Interviewer: The site on this Lj965 prophage protein mixes positively charged lysines and arginines with hydrophobic side chains. How can a nanobody satisfy both, when burying a charge means stripping away its water?

The target sequence is: MTTIIGFEEYFSKIERKNCMRLIPVKQATTLLKRICNDKSKYREIKLLTAKKGRSITVKNNGIELTLIENGYLHFSKNYSLKEISTCRHAVQAAFRKEFPRSNRAYLMTVLE

The starting nanobody is: EVQLVESGGGLVQAGGSLRLSCVASGIMFDSSPNAWYRQPPGNERDWVATIEDDETDYADSVKGRFTVSRDNAKNTLYLQMNSLEPEDTATYYCWDDAHQIWGQGTLVTVSS

A model of the two together, with the target as the first chain:
Amino acid sequence: MTTIIGFEEYFSKIERKNCMRLIPVKQATTLLKRICNDKSKYREIKLLTAKKGRSITVKNNGIELTLIENGYLHFSKNYSLKEISTCRHAVQAAFRKEFPRSNRAYLMTVLE
Amino acid sequence: EVQLVESGGGLVQAGGSLRLSCVASGIMFDSSPNAWYRQPPGNERDWVATIEDDETDYADSVKGRFTVSRDNAKNTLYLQMNSLEPEDTATYYCWDDAHQIWGQGTLVTVSS
């Protein structure tokens, strides 16, 4: 049991390489526009403020986009990827709300 | 094992050029989003450029001077750096999003 527990922690550390990357807010905006597309290579992006106290998460399953806000607002909402303009406006509004004075954001991504 | 190996760094005079290469082994770059980041001495690792299919994006500080490209036949990501400035001094890292892996870095030093 102890060895199994140690392996689980070990696997978690090697699988969870430091994948959090610091990017300019401008690049975060670009990525948010790109994930609002049914041909997006990203399944998920998550953006966190510098202190990691607020975040938005955007998931794309090829049919729907799920927007999750966790900061000033706390909610989750689904959007049809057939309505790309609606998706982009919603995601951009959420980003401006949660990152109003940020210059940089931490980025995490998941591909297929 | 999957590895990314950067090369092409070195000491160069301001105004000079370098081309960095990142060779992947154990995987193919194929359609993965790939990026270059750089870490100046004593600073955070900052985003430089991203290539996703035919689309490229650049940090404002390098736009017009740096060009990211990829040669899938050689399984290699490139960063052409022109008009180098002392502020470009950093360790440059290759990133592959599909496998969430960093290269080990190649040092670029730009002297005045």
């Amino acid at each position: 049991m102890t060895t199994i527990i140690g392996f689980e922690e070990y696997f978690s550390k090697i699988e969870r390489k430091n994948c959090m990357r610091l990017i300019p807010v401008k690049q975060a905006t670009t990525l948010l526009k790109r994930i609002c597309n049914d041909k997006s290579k990203y399944r998920e992006i998550k953006l966190l403020t510098a202190k990691k106290g607020r975040s938005i998460t955007v998931k794309n399953n090829g049919i729907e986009l799920t927007l999750i806000e966790n900061g000033y607002l706390h909610f989750s909402k689904n959007y049809s990827l057939k309505e790309i303009s609606t998706c982009r406006h919603a995601v951009q509004a959420a980003f401006r709300k949660e990152f109003p004075r940020s210059n940089r954001a931490y980025l995490m991504t998941v591909l297929e | 094992e999957v590895q990314l190996v950067e090369s092409g760094g070195g000491l160069v005079q301001a105004g000079g050029s370098l081309r960095l290469s990142c060779v992947a082994s154990g995987i193919m770059f194929d359609s993965s989003p790939n990026a270059w980041y750089r870490q100046p001495p004593g600073n955070e690792r900052d985003w430089v450029a991203t290539i996703e299919d035919d689309e490229t994006d650049y940090a404002d500080s390098v736009k017009g001077r740096f060009t990211v490209s990829r040669d899938n036949a050689k399984n290699t990501l490139y960063l052409q750096m022109n008009s180098l400035e002392p502020e470009d001094t950093a360790t440059y890292y290759c990133w592959d999003d599909a496998h969430q892996i960093w290269g080990q870095g190649t040092l670029v030093t730009v002297s005045s």

Designer: It begins with acids facing the target's Arg21, Lys26, Arg34, Lys41 and Arg104, and tryptophans supplying much of the packing. Numbering is sequential along each chain, not an antibody scheme. All structures and binding changes here are computational predictions, not experimental observations.

Interviewer: What happens with Asp97 to Glu, in the binder's CDR3?

Designer: It is predicted to be very harmful. Asp97 forms a salt bridge with the target's Arg21, hydrogen bonds to Tyr42 and Thr109, and rests against Leu111. Glutamate keeps the charge but yields no reliable binding pose, suggesting that length matters.

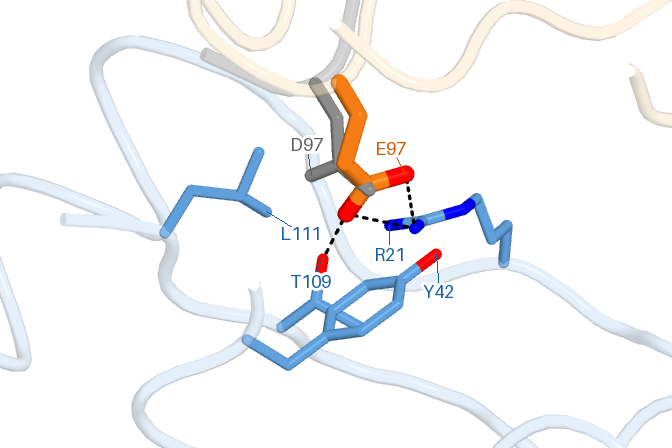
Binder Asp97 to Glu near target Arg21, Tyr42, Thr109 and Leu111, with the old side chain gray, the new one orange and target residues blue. In every panel, a dashed line is a polar contact in that particular model; the description keeps to bonds found in a majority of the models.

Interviewer: And Asp97 to Tyr?

Designer: That design underperforms badly in silico, again without a dependable pose. A bulky, neutral ring probably cannot reproduce aspartate's compact polar network.

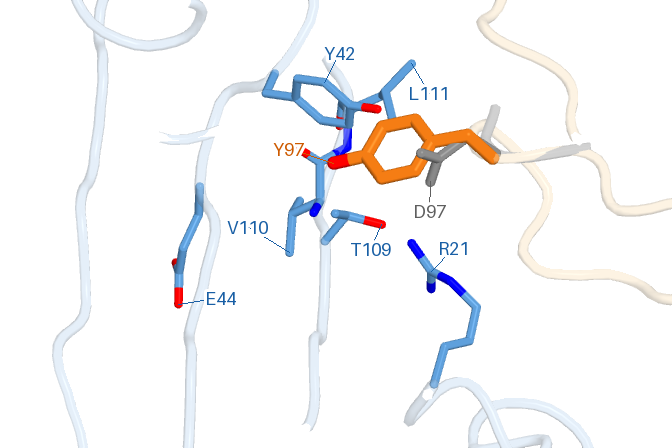
Asp97 to Tyr, overlaid on the parent pose near target Arg21, Tyr42, Thr109 and Leu111.

Interviewer: What about Asp53 to Tyr, in CDR2?

Designer: A large predicted loss. Asp53 pairs with target Lys41, and with tyrosine the binder's placement becomes uncertain, plausibly because that attraction is gone.

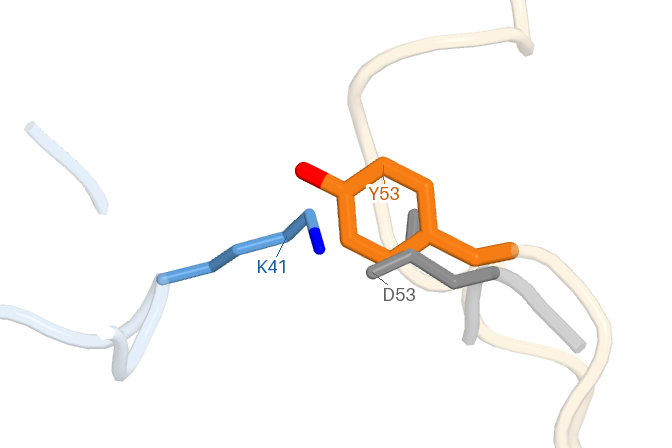
Asp53 to Tyr, overlaid on the parent pose beside target Lys41.

Interviewer: Next door, Glu52 to Asp?

Designer: It is computed to be strongly favorable, and this design becomes the parent sequence. Glutamate merely lies against Lys41, in a target loop, whereas aspartate forms a salt bridge with it. The shorter side chain seems to position the same charge better.

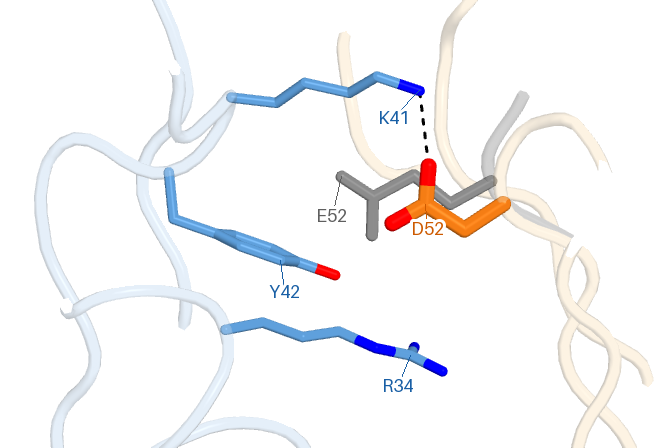
Glu52 to Asp near target Arg34, Lys41 and Tyr42.

Interviewer: How does Gln100 to Lys fare in CDR3?

Designer: It is expected to hurt greatly. Gln100 touches target Cys19 and hydrogen bonds to Thr109. Lysine keeps the Thr109 bonds but brings positive charge near target Arg21, which likely repels it. Elsewhere, binder Trp47, Asp57 and Asp97 lose polar links to target Leu22, Arg34 and Tyr42, respectively.

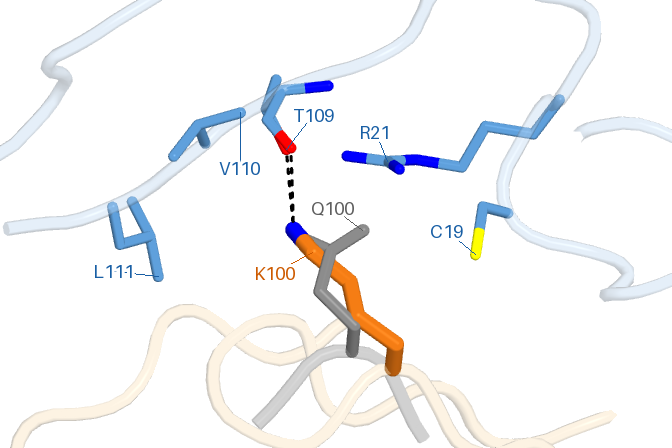
Gln100 to Lys near target Cys19, Arg21 and Thr109.

Interviewer: What does Asp52 to Ile do?

Designer: It is predicted to be harmful. Isoleucine lies against target Arg34 and Lys41, and binder Pro33 gains contact with target Tyr42. That packing apparently cannot repay the loss of this position's salt bridge, binder Asp57's bridge to Arg34, and binder Trp47's backbone bond to target Leu22.

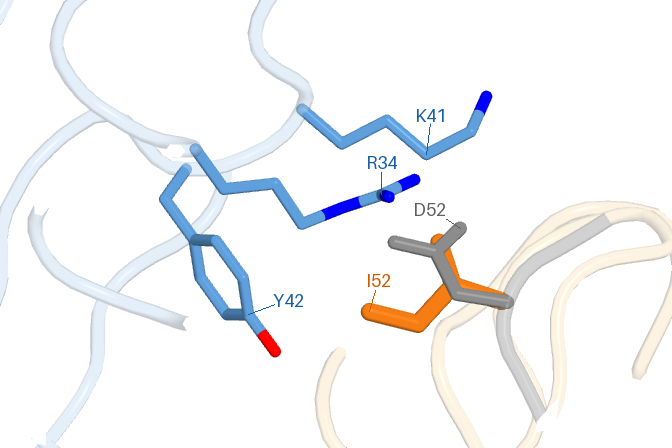
Asp52 to Ile near target Arg34, Lys41 and Tyr42.

Interviewer: And Asp52 to Gln?

Designer: It is computed to be very unfavorable, with no trustworthy pose. Longer and uncharged, glutamine is presumably a poor replacement as partner to target Lys41.

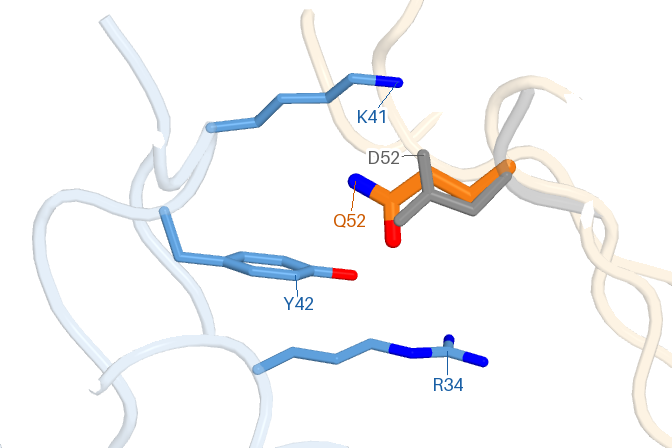
Asp52 to Gln, overlaid on the parent pose near target Arg34, Lys41 and Tyr42.

Interviewer: Asp52 to Phe?

Designer: Another large predicted loss, with no convincing complex. The ring cannot form the salt bridge to target Lys41 and may crowd the site.

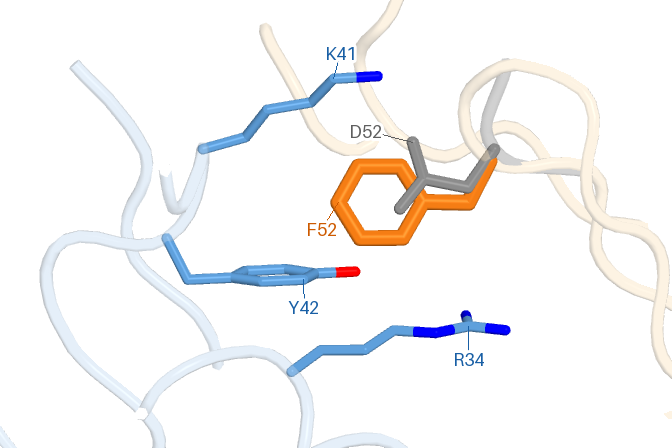
Asp52 to Phe, overlaid on the parent pose near target Arg34, Lys41 and Tyr42.

Interviewer: Further along CDR2, what about Asp57 to Leu?

Designer: It is expected to hurt severely. Asp57 pairs with Arg34 on a target helix. Leucine branches similarly but offers arginine no countercharge, which may explain why the pose becomes unreliable.

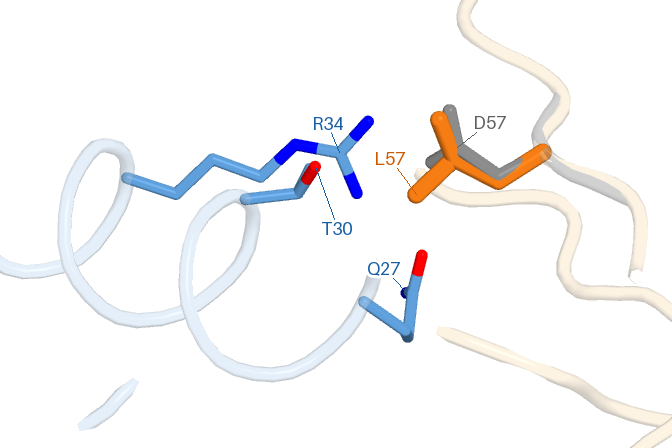
Asp57 to Leu, overlaid on the parent pose near target Gln27, Thr30 and Arg34.

Interviewer: In CDR3, Ala98 to Lys?

Designer: This design outperforms the parent sequence in silico and replaces it. Both side chains only graze target Leu111, so the contacts do not explain the gain.

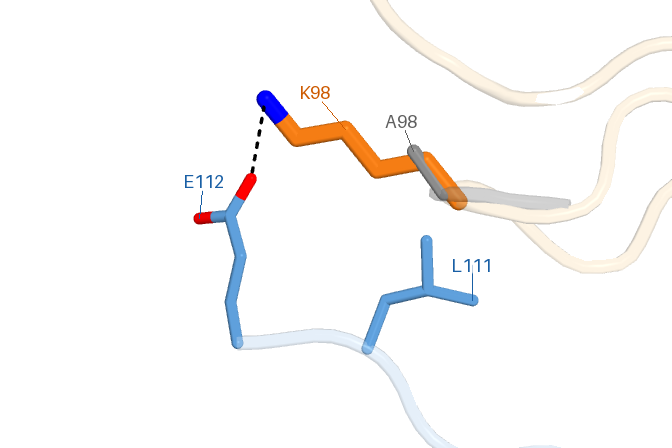
Ala98 to Lys near target Leu111 and Glu112.

Interviewer: How does Asp52 to Asn compare?

Designer: It is predicted to be very harmful. The salt bridge to target Lys41 becomes a hydrogen bond. Since asparagine is nearly aspartate's size, this points to the charge itself being important.

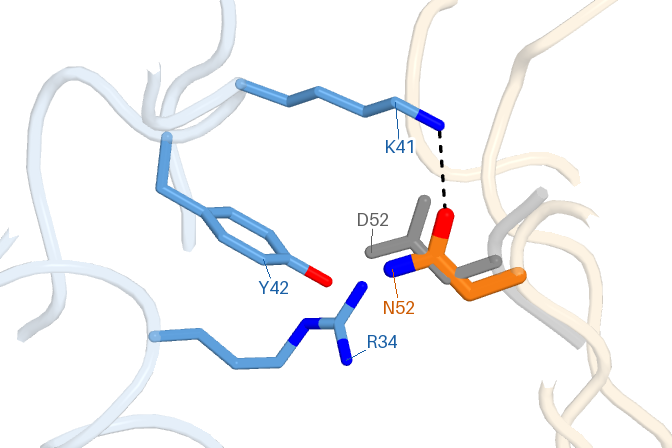
Asp52 to Asn near target Arg34, Lys41 and Tyr42.

Interviewer: What about Glu55 to Asp in CDR2, with Ile101 to Leu in CDR3?

Designer: The pair is predicted to be harmless, though no improvement, so the parent sequence stays. Glu55 lies along target Arg34 and forms a salt bridge with it, while aspartate hardly reaches it. Neither residue at binder position 101 steadily contacts the target.

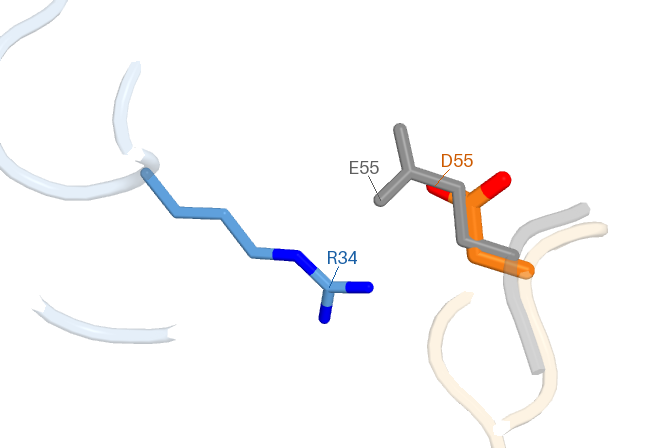
Glu55 to Asp beside target Arg34.

Interviewer: And Glu55 to Gln?

Designer: It is computed to be neutral and is not kept. Glutamine still lies along target Arg34, without the salt bridge, and binder Asp52 gains packing against target Lys41. This bridge looks dispensable, perhaps because binder Asp57 also pairs with Arg34.

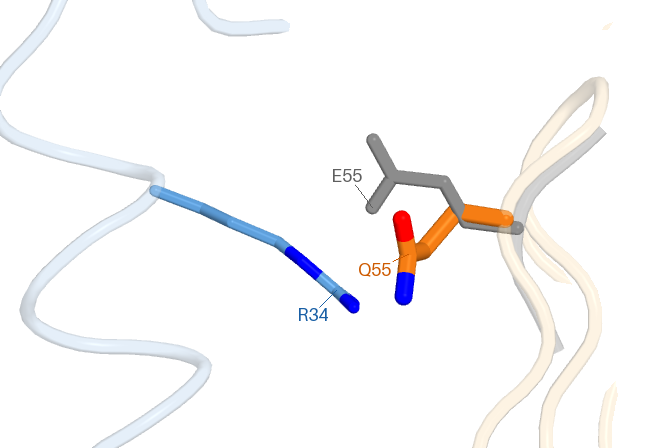
Glu55 to Gln beside target Arg34.

Interviewer: In CDR1, Pro33 to Asp?

Designer: That underperforms heavily in silico. Proline nestles against target Lys41 and Leu111, whereas aspartate leaves no credible pose. The ring may supply both nonpolar contact and loop shape.

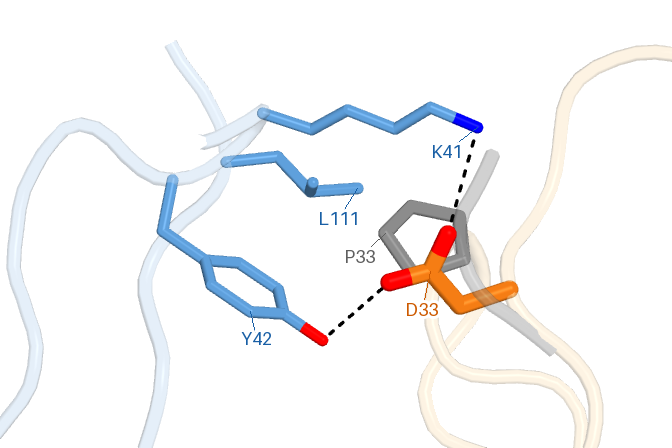
Pro33 to Asp near target Lys41, Tyr42 and Leu111.

Interviewer: What of Glu55 to Pro, together with Trp95 to Ser in CDR3?

Designer: A large predicted loss, leaving the binder's position uncertain. The mutations remove the acid facing target Arg34 and the broad ring covering target Cys19 and Arg21. Lost packing, a backbone strained by proline, or both could be responsible.

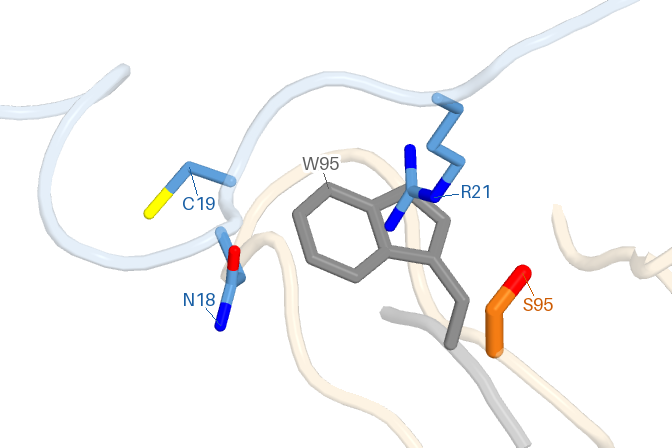
Trp95 to Ser near target Asn18, Cys19 and Arg21.

Interviewer: Ser31 to Asp, in CDR1?

Designer: It is expected neither to help nor to hurt, and is not carried forward. The backbone hydrogen bond to target Lys41 persists, as it needs no particular side chain, and aspartate's added packing there brings no evident benefit.

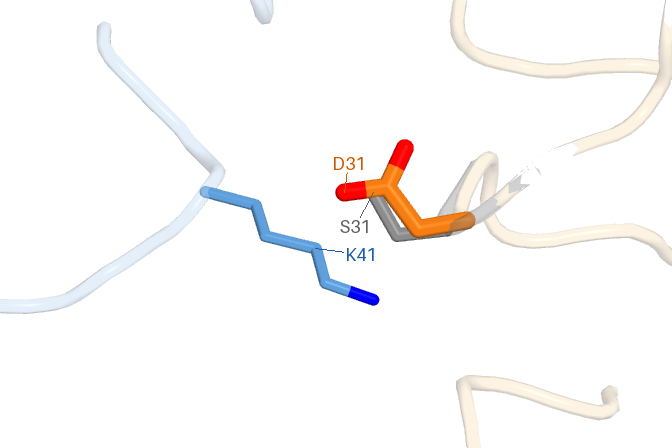
Ser31 to Asp beside target Lys41.

Interviewer: And Ser31 to Asp combined with Asp52 to Glu?

Designer: That is computed to be strongly unfavorable. Asp31 behaves as before, but Glu52 forms its salt bridge with target Arg34 instead of Lys41. Because Asp31 alone is neutral, the longer acid at position 52 is the likely cause.

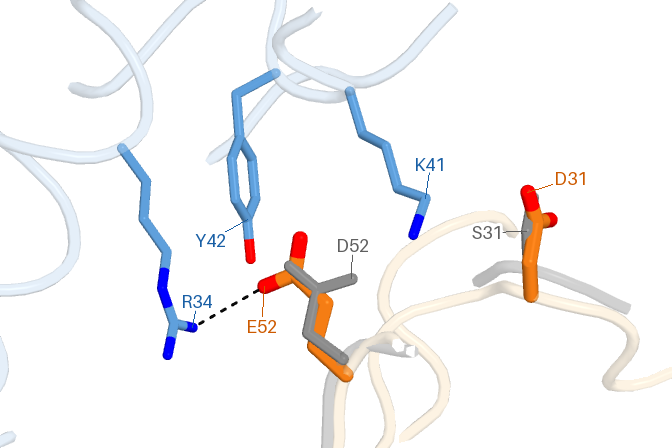
Ser31 to Asp and Asp52 to Glu near target Arg34, Lys41 and Tyr42.

Interviewer: What does Glu55 to Asp do alone?

Designer: It is predicted to be harmless, with no gain, and the parent sequence stands. The salt bridge and packing with target Arg34 shrink to a glancing touch, again suggesting that they contribute little.

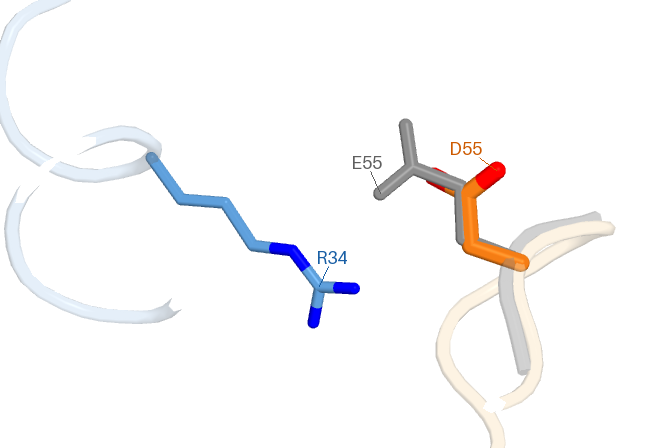
Glu55 to Asp alone, beside target Arg34.

Interviewer: What about Asn34 to Thr in CDR1, with Thr56 to Ile in CDR2?

Designer: A predicted gain, and both are kept. Neither position steadily contacts the target before or after, but binder Asp52 gains packing against target Lys41, and binder Asp57 gains a hydrogen bond to target Gln27. The mutations may adjust the loops, though neither can be credited separately.

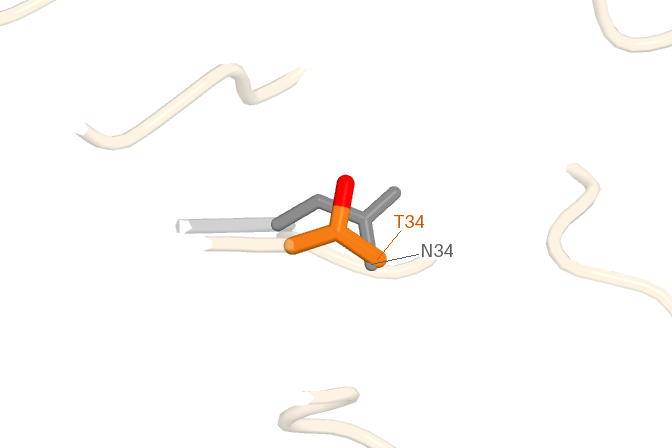
Asn34 to Thr, with no target residue close enough to be drawn.

Interviewer: Which design is best overall?

Designer: The one combining Glu52 to Asp, Ala98 to Lys, Asn34 to Thr and Thr56 to Ile, which far outperforms the starting nanobody in silico.

Its sequence is: EVQLVESGGGLVQAGGSLRLSCVASGIMFDSSPTAWYRQPPGNERDWVATIDDDEIDYADSVKGRFTVSRDNAKNTLYLQMNSLEPEDTATYYCWDDKHQIWGQGTLVTVSS

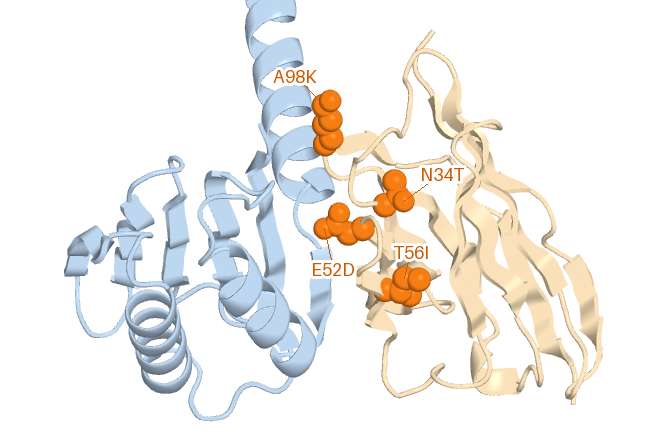
The final complex, with the target pale blue, the binder pale orange and side chains that differ from the start as orange spheres.

Interviewer: So what does this target want from a binder?

Designer: The predictions favor precisely placed acids: binder Asp52 and Asp53 against target Lys41, Asp57 against target Arg34, and Asp97 against target Arg21. At positions 52 and 97, even glutamate is a poor substitute. They also favor retaining binder Pro33 and Gln100, and including Lys98 and the Thr34 and Ile56 pair, although those three make little direct contact.

The modelled packing comes largely from binder Trp47 against target Ile23, Pro24 and Gln27, and binder Tyr37, Trp95 and Trp102 around target Arg21, though no design isolates their roles. Binder positions 31 and 55 tolerate modest polar changes. The predictions argue against replacing the key aspartates with neutral or bulky residues, putting an acid at position 33, or bringing positive charge close to target Arg21.